Mutating a minibinder against an ECF-type sigma factor

The target is an RNA polymerase ECF-type sigma factor from Flavobacteriaceae.

Target sequence: MTDALILKGLKTGDTSVLKSVYLNNKDAFIAFAKTYGLNKNDALDIYQDSILALRENVATGRLVELKSSLKTYLFSIGKYMIFDFLRAKKRMVPVETKDLKLAELPEGFEILFKEEINSKELKLNHAFEQLGEKCKAVLTLFYYKGYSIEEITKLLKYSSKDVVKSQKSRCLKTLKEKINNGK

Starting binder sequence: SRIRRMYEIMRDAYEISVRDAPDDDEEARRFRRRFRYFESLYRRYEAGDTDDDLVLLLYLMYPLFVFGRR

All structures and outcomes here are computed predictions, not laboratory measurements.

1. The starting binder was the first parent, the design against which a trial is compared. S17V and L64V changed Ser17, which lay against target Tyr22, and Leu64, which touched target Leu52 and Ala53. The variant ranked level with the parent and was not kept. Val17 added target Gln48, while Val64 exchanged its packing for a backbone hydrogen bond to target Tyr144, so gains and losses may have cancelled.

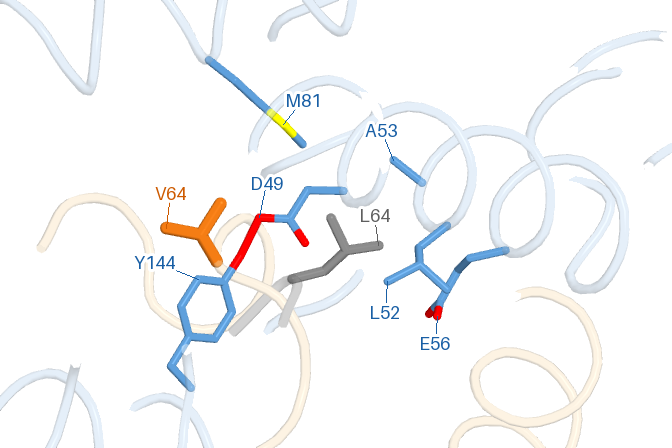
L64V near target Leu52, Ala53 and Tyr144, with the old side chain gray, the new one orange and target residues blue. Throughout, dashed lines are the polar contacts of just the one model drawn; the description keeps to bonds found in a majority of the models.

2. Y62N replaced a loop tyrosine that hydrogen-bonded to target Glu56. This variant was predicted to bind far more tightly and became the parent. Asn62 bonded to target Glu121 instead, and binder Arg30 gained a hydrogen bond to target Tyr147 and a salt bridge to Glu151. Exchanging the aromatic ring for a polar amide may have let the binder settle better against this region.

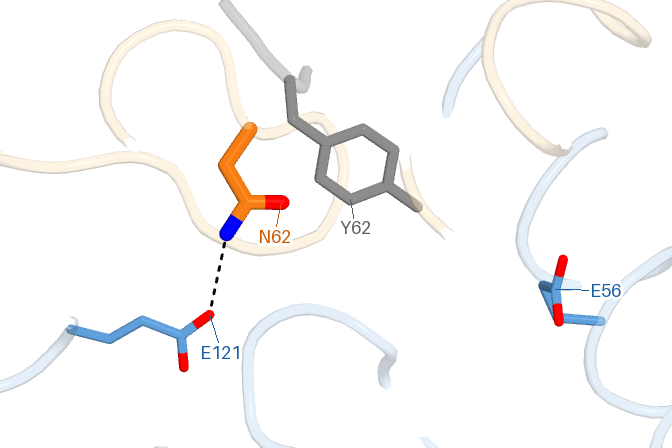
Y62N with target Glu56 and Glu121.

3. I9R, I16L and L56F came together. Ile9 had packed against target Leu52 and Glu56, Ile16 against Leu18, Lys19 and Tyr22, and Leu56 against Leu124 and Lys176. The combination underperformed badly in silico and was dropped. Phe56 reached target Leu172, Leu175, Lys176 and Ile179, but Arg9 moved to target Phe113 and Leu16 had no lasting partner. Disruption of the binder's first helix may have outweighed the new packing, though no mutation was isolated.

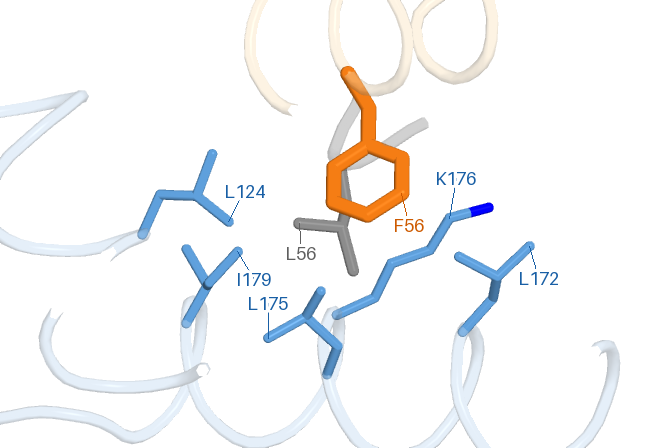
L56F among target Leu124, Leu172, Leu175, Lys176 and Ile179.

4. This trial combined I9R, R34N and N62Y. Ile9 touched target Leu52 and Glu56, Arg34 lay against target Tyr144 and bonded to its backbone, and Asn62 bonded to target Glu121. The variant ranked far lower and was discarded. It had no reliable binding pose, so new contacts could not be read. Undoing the favorable mutation of trial 2 probably contributed.

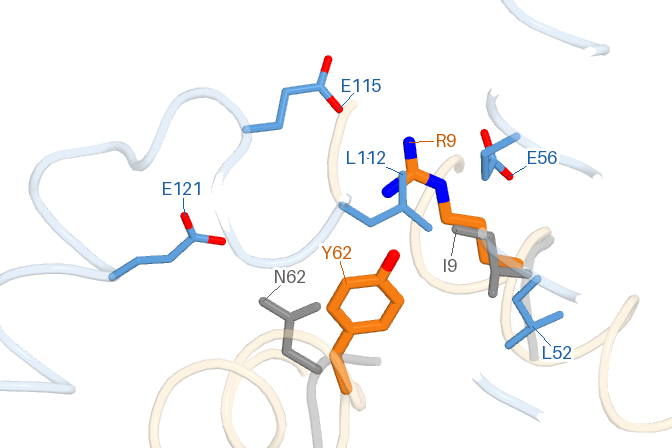
I9R and N62Y overlaid on the parent's pose, with target Leu52, Glu56, Leu112, Glu115 and Glu121.

5. R30E reversed the charge of a second-helix arginine that rested on target Gly146 and Tyr147, hydrogen-bonded to Tyr147 and paired with Glu151. Predicted binding was much weaker, and the parent stayed. No dependable pose emerged. A glutamate here would probably replace the attraction to target Glu151 with repulsion.

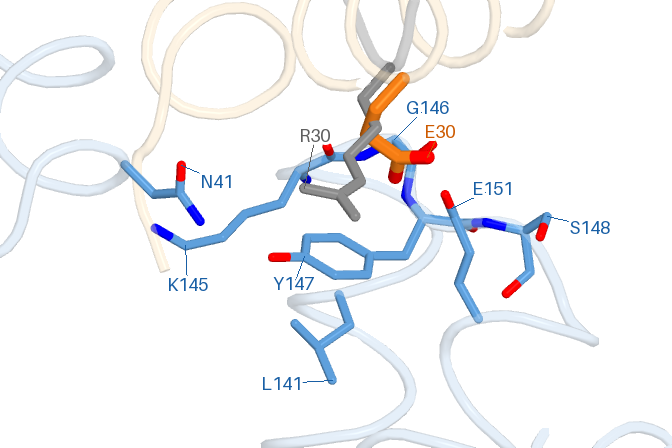
R30E overlaid on the parent's pose, near target Gly146, Tyr147 and Glu151.

6. R11K, I16L and A28V altered Arg11, which sat near the like charge of target Arg55; Ile16, which touched target Leu18, Lys19 and Tyr22; and Ala28, which had no regular partner. The ranking was essentially unchanged, and none was kept. The pose shifted, bringing Leu16 against target Tyr36 and Phe83 and binder Arg2 and Arg5 against target Leu112, while Lys11 and Val28 made no lasting contact. The first helix apparently had more than one comparable resting place.

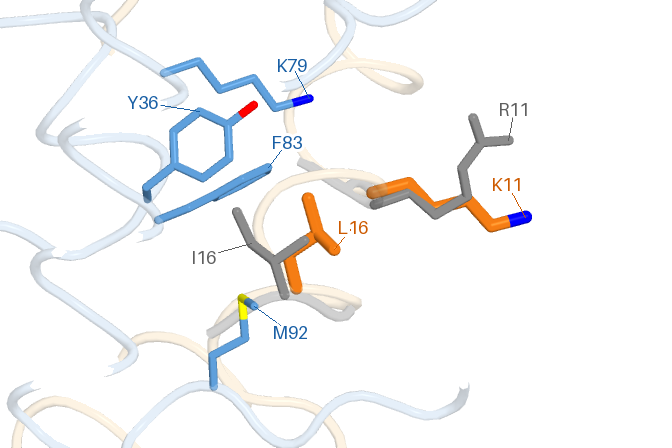
I16L and R11K in the variant's pose, with target Tyr36, Lys79, Phe83 and Met92.

7. D12N removed the charge from an aspartate that formed a salt bridge with target Arg55. The variant performed on a par with the parent in silico and was set aside. The pose moved again: Asn12 only grazed target Lys90, and binder Ile9 and Ala13 met target Tyr36. The salt bridge seemed dispensable, perhaps because other contacts replaced it.

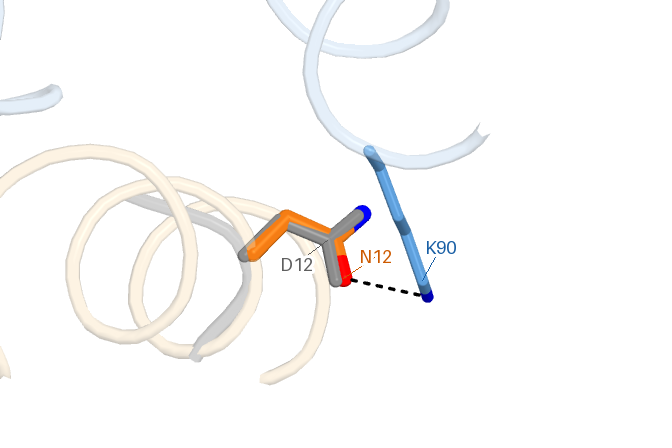
D12N in the variant's pose, beside target Lys90.

8. F31R replaced a phenylalanine that leaned on target Gln48. Predicted binding hardly changed, so the parent was retained. Arg31 formed a salt bridge with target Asp45 and a hydrogen bond to the backbone of Leu44. Such polar contacts must compete with water, which may explain why they brought no net gain.

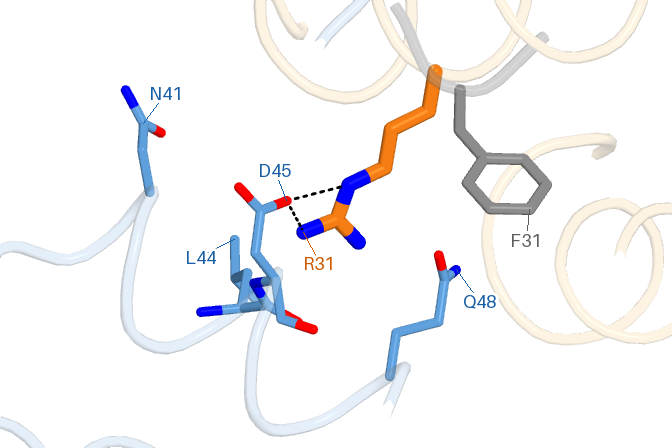
F31R with target Asn41, Leu44, Asp45 and Gln48.

9. M61Y changed a third-helix methionine that packed against target Tyr143. The variant ranked much lower and was rejected. It could not be placed on the target with confidence. One plausible reason is that a rigid, bulky ring does not fit where the flexible methionine did.

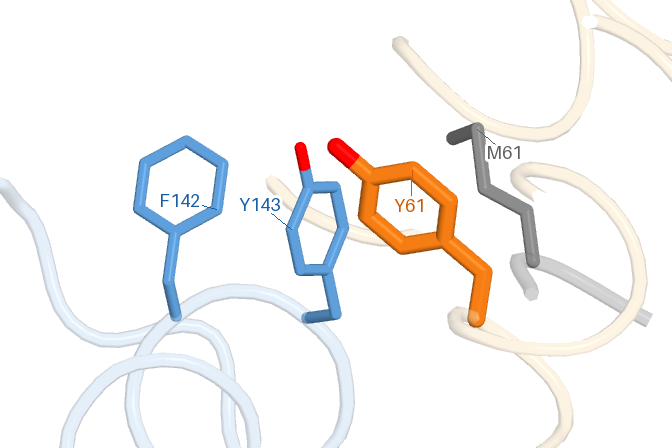
M61Y beside target Phe142 and Tyr143.

10. N62R lengthened the loop residue that hydrogen-bonded to target Glu121. It ranked about equal to the parent, and Asn62 stayed. Arg62 lay along target Glu121 and bonded to Asn125, while binder Ile9 and Ala13 lost target Leu52. Since asparagine and arginine both fared better than tyrosine, the position seemed to prefer a polar, nonaromatic side chain without demanding a particular length.

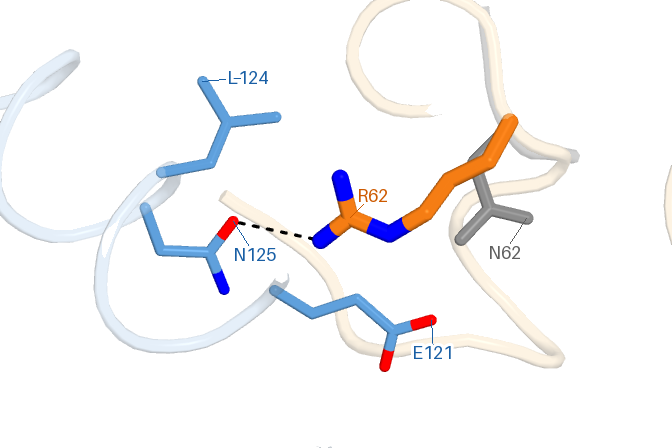
N62R with target Glu121, Leu124 and Asn125.

11. E15T, R29H and Y59Q were tried together. Glu15 had only brushed target Thr15 and Lys19, Arg29 paired with target Glu151, and Tyr59 bonded to target Asn118 while packing against Lys120 and Glu121. The variant was predicted to bind far more weakly and was not kept. Thr15 and His29 had no persistent partners, Gln59 made only glancing contact, and binder Asn62 lost its bond to target Glu121. Losing the salt bridge, the aromatic packing or both could account for the decline.

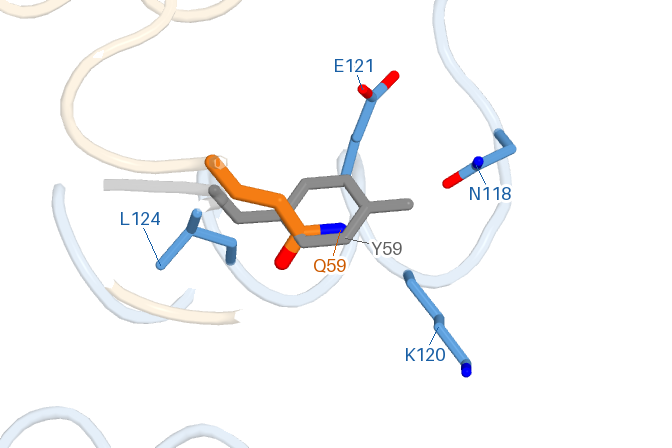
Y59Q with target Asn118, Lys120, Glu121 and Leu124.

12. R34N and L56F changed Arg34, which touched target Tyr144 and bonded to its backbone, and Leu56, which touched target Leu124 and Lys176. The pair outperformed the parent in silico and replaced it. In a shifted pose, Asn34 bonded to the backbone of target Tyr143 and Gly146, and Phe56 covered target Leu172, Leu175, Lys176 and Ile179. The larger ring plausibly suited this mostly hydrophobic patch, but the credit cannot be divided. Both mutations had appeared in losing combinations, which shows how companions can mask a useful change.

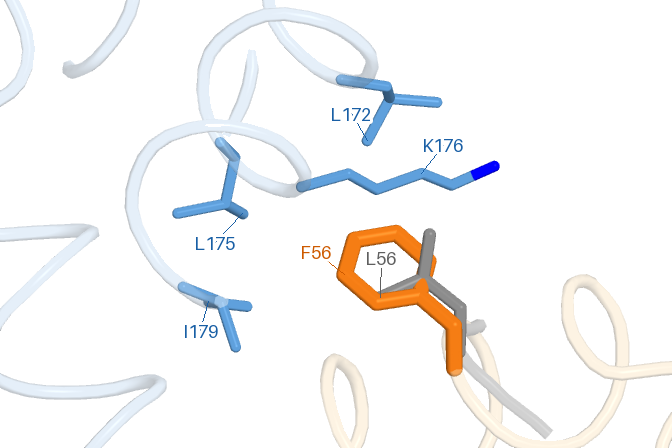
L56F in the variant's pose, against target Leu172, Leu175, Lys176 and Ile179.

13. L60T changed a leucine that packed against target Leu124, Tyr143 and Tyr144, with its backbone bonded to Tyr144. The variant fell far below the parent in the ranking and was dropped. No trustworthy pose was found. Threonine, being shorter and polar, probably left this hydrophobic site poorly filled.

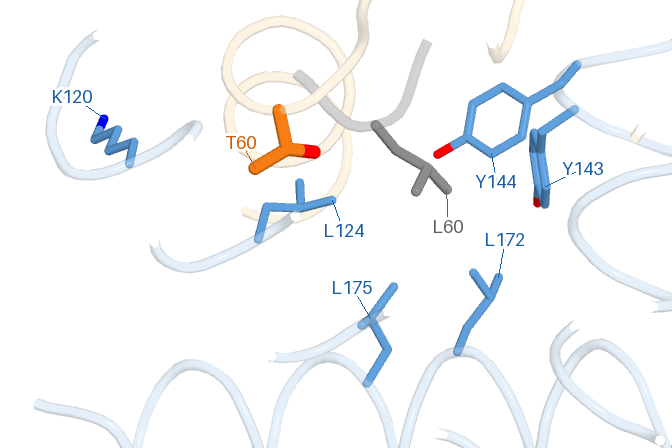
L60T overlaid on the parent's pose, near target Leu124, Tyr143 and Tyr144.

14. I9R and N62Y altered Ile9, which now had no regular target partner, and Asn62, still bonded to target Glu121. The pair underperformed by a wide margin in silico, leaving the parent in place. As in trial 4, the pose was unreliable. Tyr62 was again a likely liability, though Arg9 may have added to the loss.

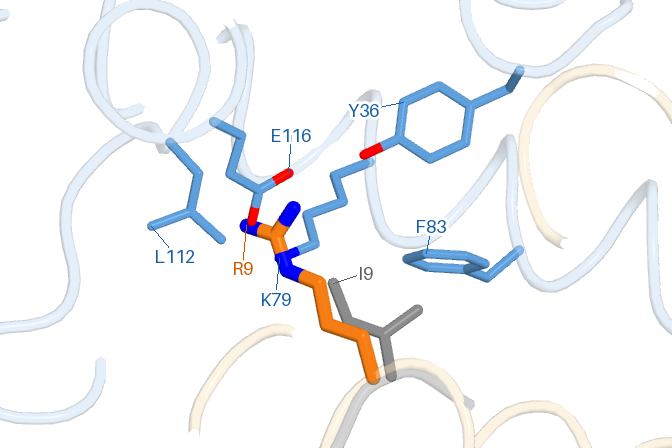
I9R overlaid on the parent's pose, near target Tyr36, Lys79, Phe83 and Leu112.

15. This trial introduced I9W, D53E and R69L. Neither Ile9 nor Arg69 had a lasting target contact, while Asp53 formed a salt bridge with target Lys176. The variant ranked far lower and was discarded. The pose shifted: Trp9 packed against target Lys79, Phe83 and Leu112, Glu53 kept the salt bridge, and Leu69 grazed target Asn125. Binder Asn34 lost its bond to target Gly146, but the contacts do not explain so large a drop.

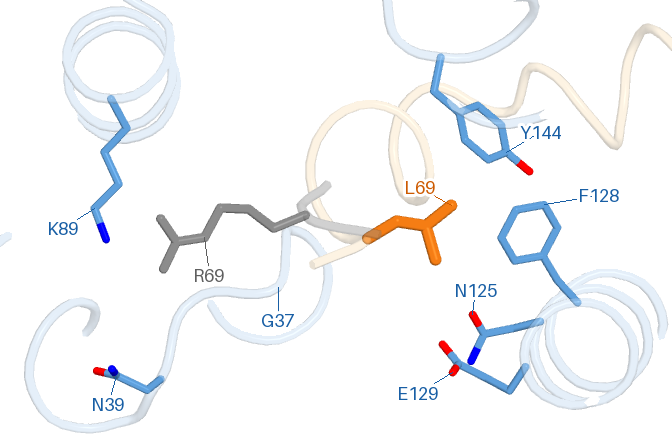
R69L near target Asn125, Phe128, Glu129 and Tyr144.

16. R30E and D53Y changed Arg30, which engaged target Gly146, Tyr147 and Glu151, and Asp53, the partner of target Lys176. Binding was predicted to be much weaker, and neither mutation was kept. No credible pose was obtained. R30E had been similarly damaging alone, so this trial said little about Tyr53.

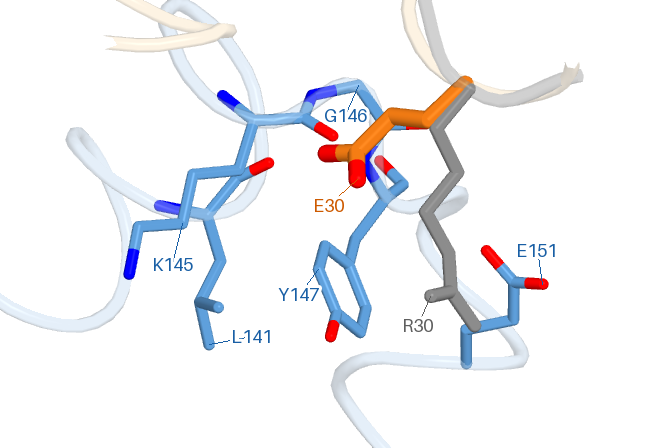
R30E overlaid on the parent's pose, with target Lys145, Gly146, Tyr147 and Glu151.

17. D12A, I16L and G68S changed Asp12 and Ile16, neither of which held a steady contact in this parent, and Gly68, which skimmed target Thr35, Tyr36 and Gly37. The variant was predicted to bind more tightly and was carried forward. Ala12 lightly touched target Pro106 and Glu107, Leu16 packed against Pro106, and Ser68 against Tyr36. Binder Leu64 gained target Ile117, while Asn34 lost its bond to target Gly146. Removing a negative charge near target Glu107 and adding packing may both have helped, but neither was tested separately in this parent.

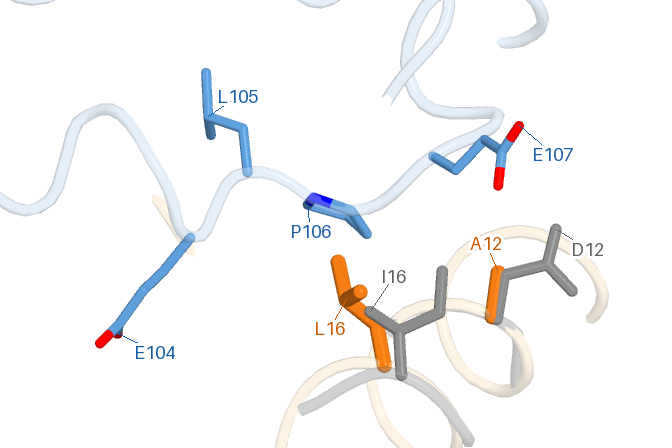
I16L and D12A in the variant's pose, with target Glu104, Leu105, Pro106 and Glu107.

The design from trial 17 was the best overall. It carried D12A, I16L, R34N, L56F, Y62N and G68S, ranked far higher than the starting binder and had a confidently predicted interface.

Final binder sequence: SRIRRMYEIMRAAYELSVRDAPDDDEEARRFRRNFRYFESLYRRYEAGDTDDDLVFLLYLMNPLFVFSRR

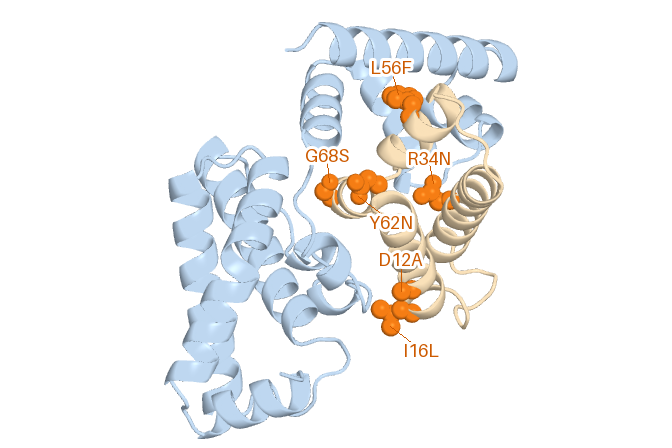
The final complex, with the target pale blue, the binder pale orange and the side chains that differ from the start shown as orange spheres.

The predictions favored a hydrophobic center on the binder's third helix: Leu60 against target Leu124 and Tyr143, a flexible Met61 on Tyr143, and an aromatic Phe56 over Leu172, Leu175 and Ile179. Binder Tyr59 lay along target Lys120 and Glu121, and Leu64 met target Phe32, Phe109, Leu112, Phe113 and Ile117. The first helix ended up along target Pro106 to Glu115, although its placement had varied between designs.

Around this center, the predictions favored matched polar groups: a positive binder residue 30 facing target Glu151, an acidic residue 53 facing Lys176, Asn34 bonding to the target backbone, and asparagine or arginine at 62 near Glu121. They argued most directly against glutamate at binder position 30, threonine at 60 and tyrosine at 61 or 62. Arginine or tryptophan at 9 and glutamine at 59 also call for caution, though they were only seen alongside other mutations.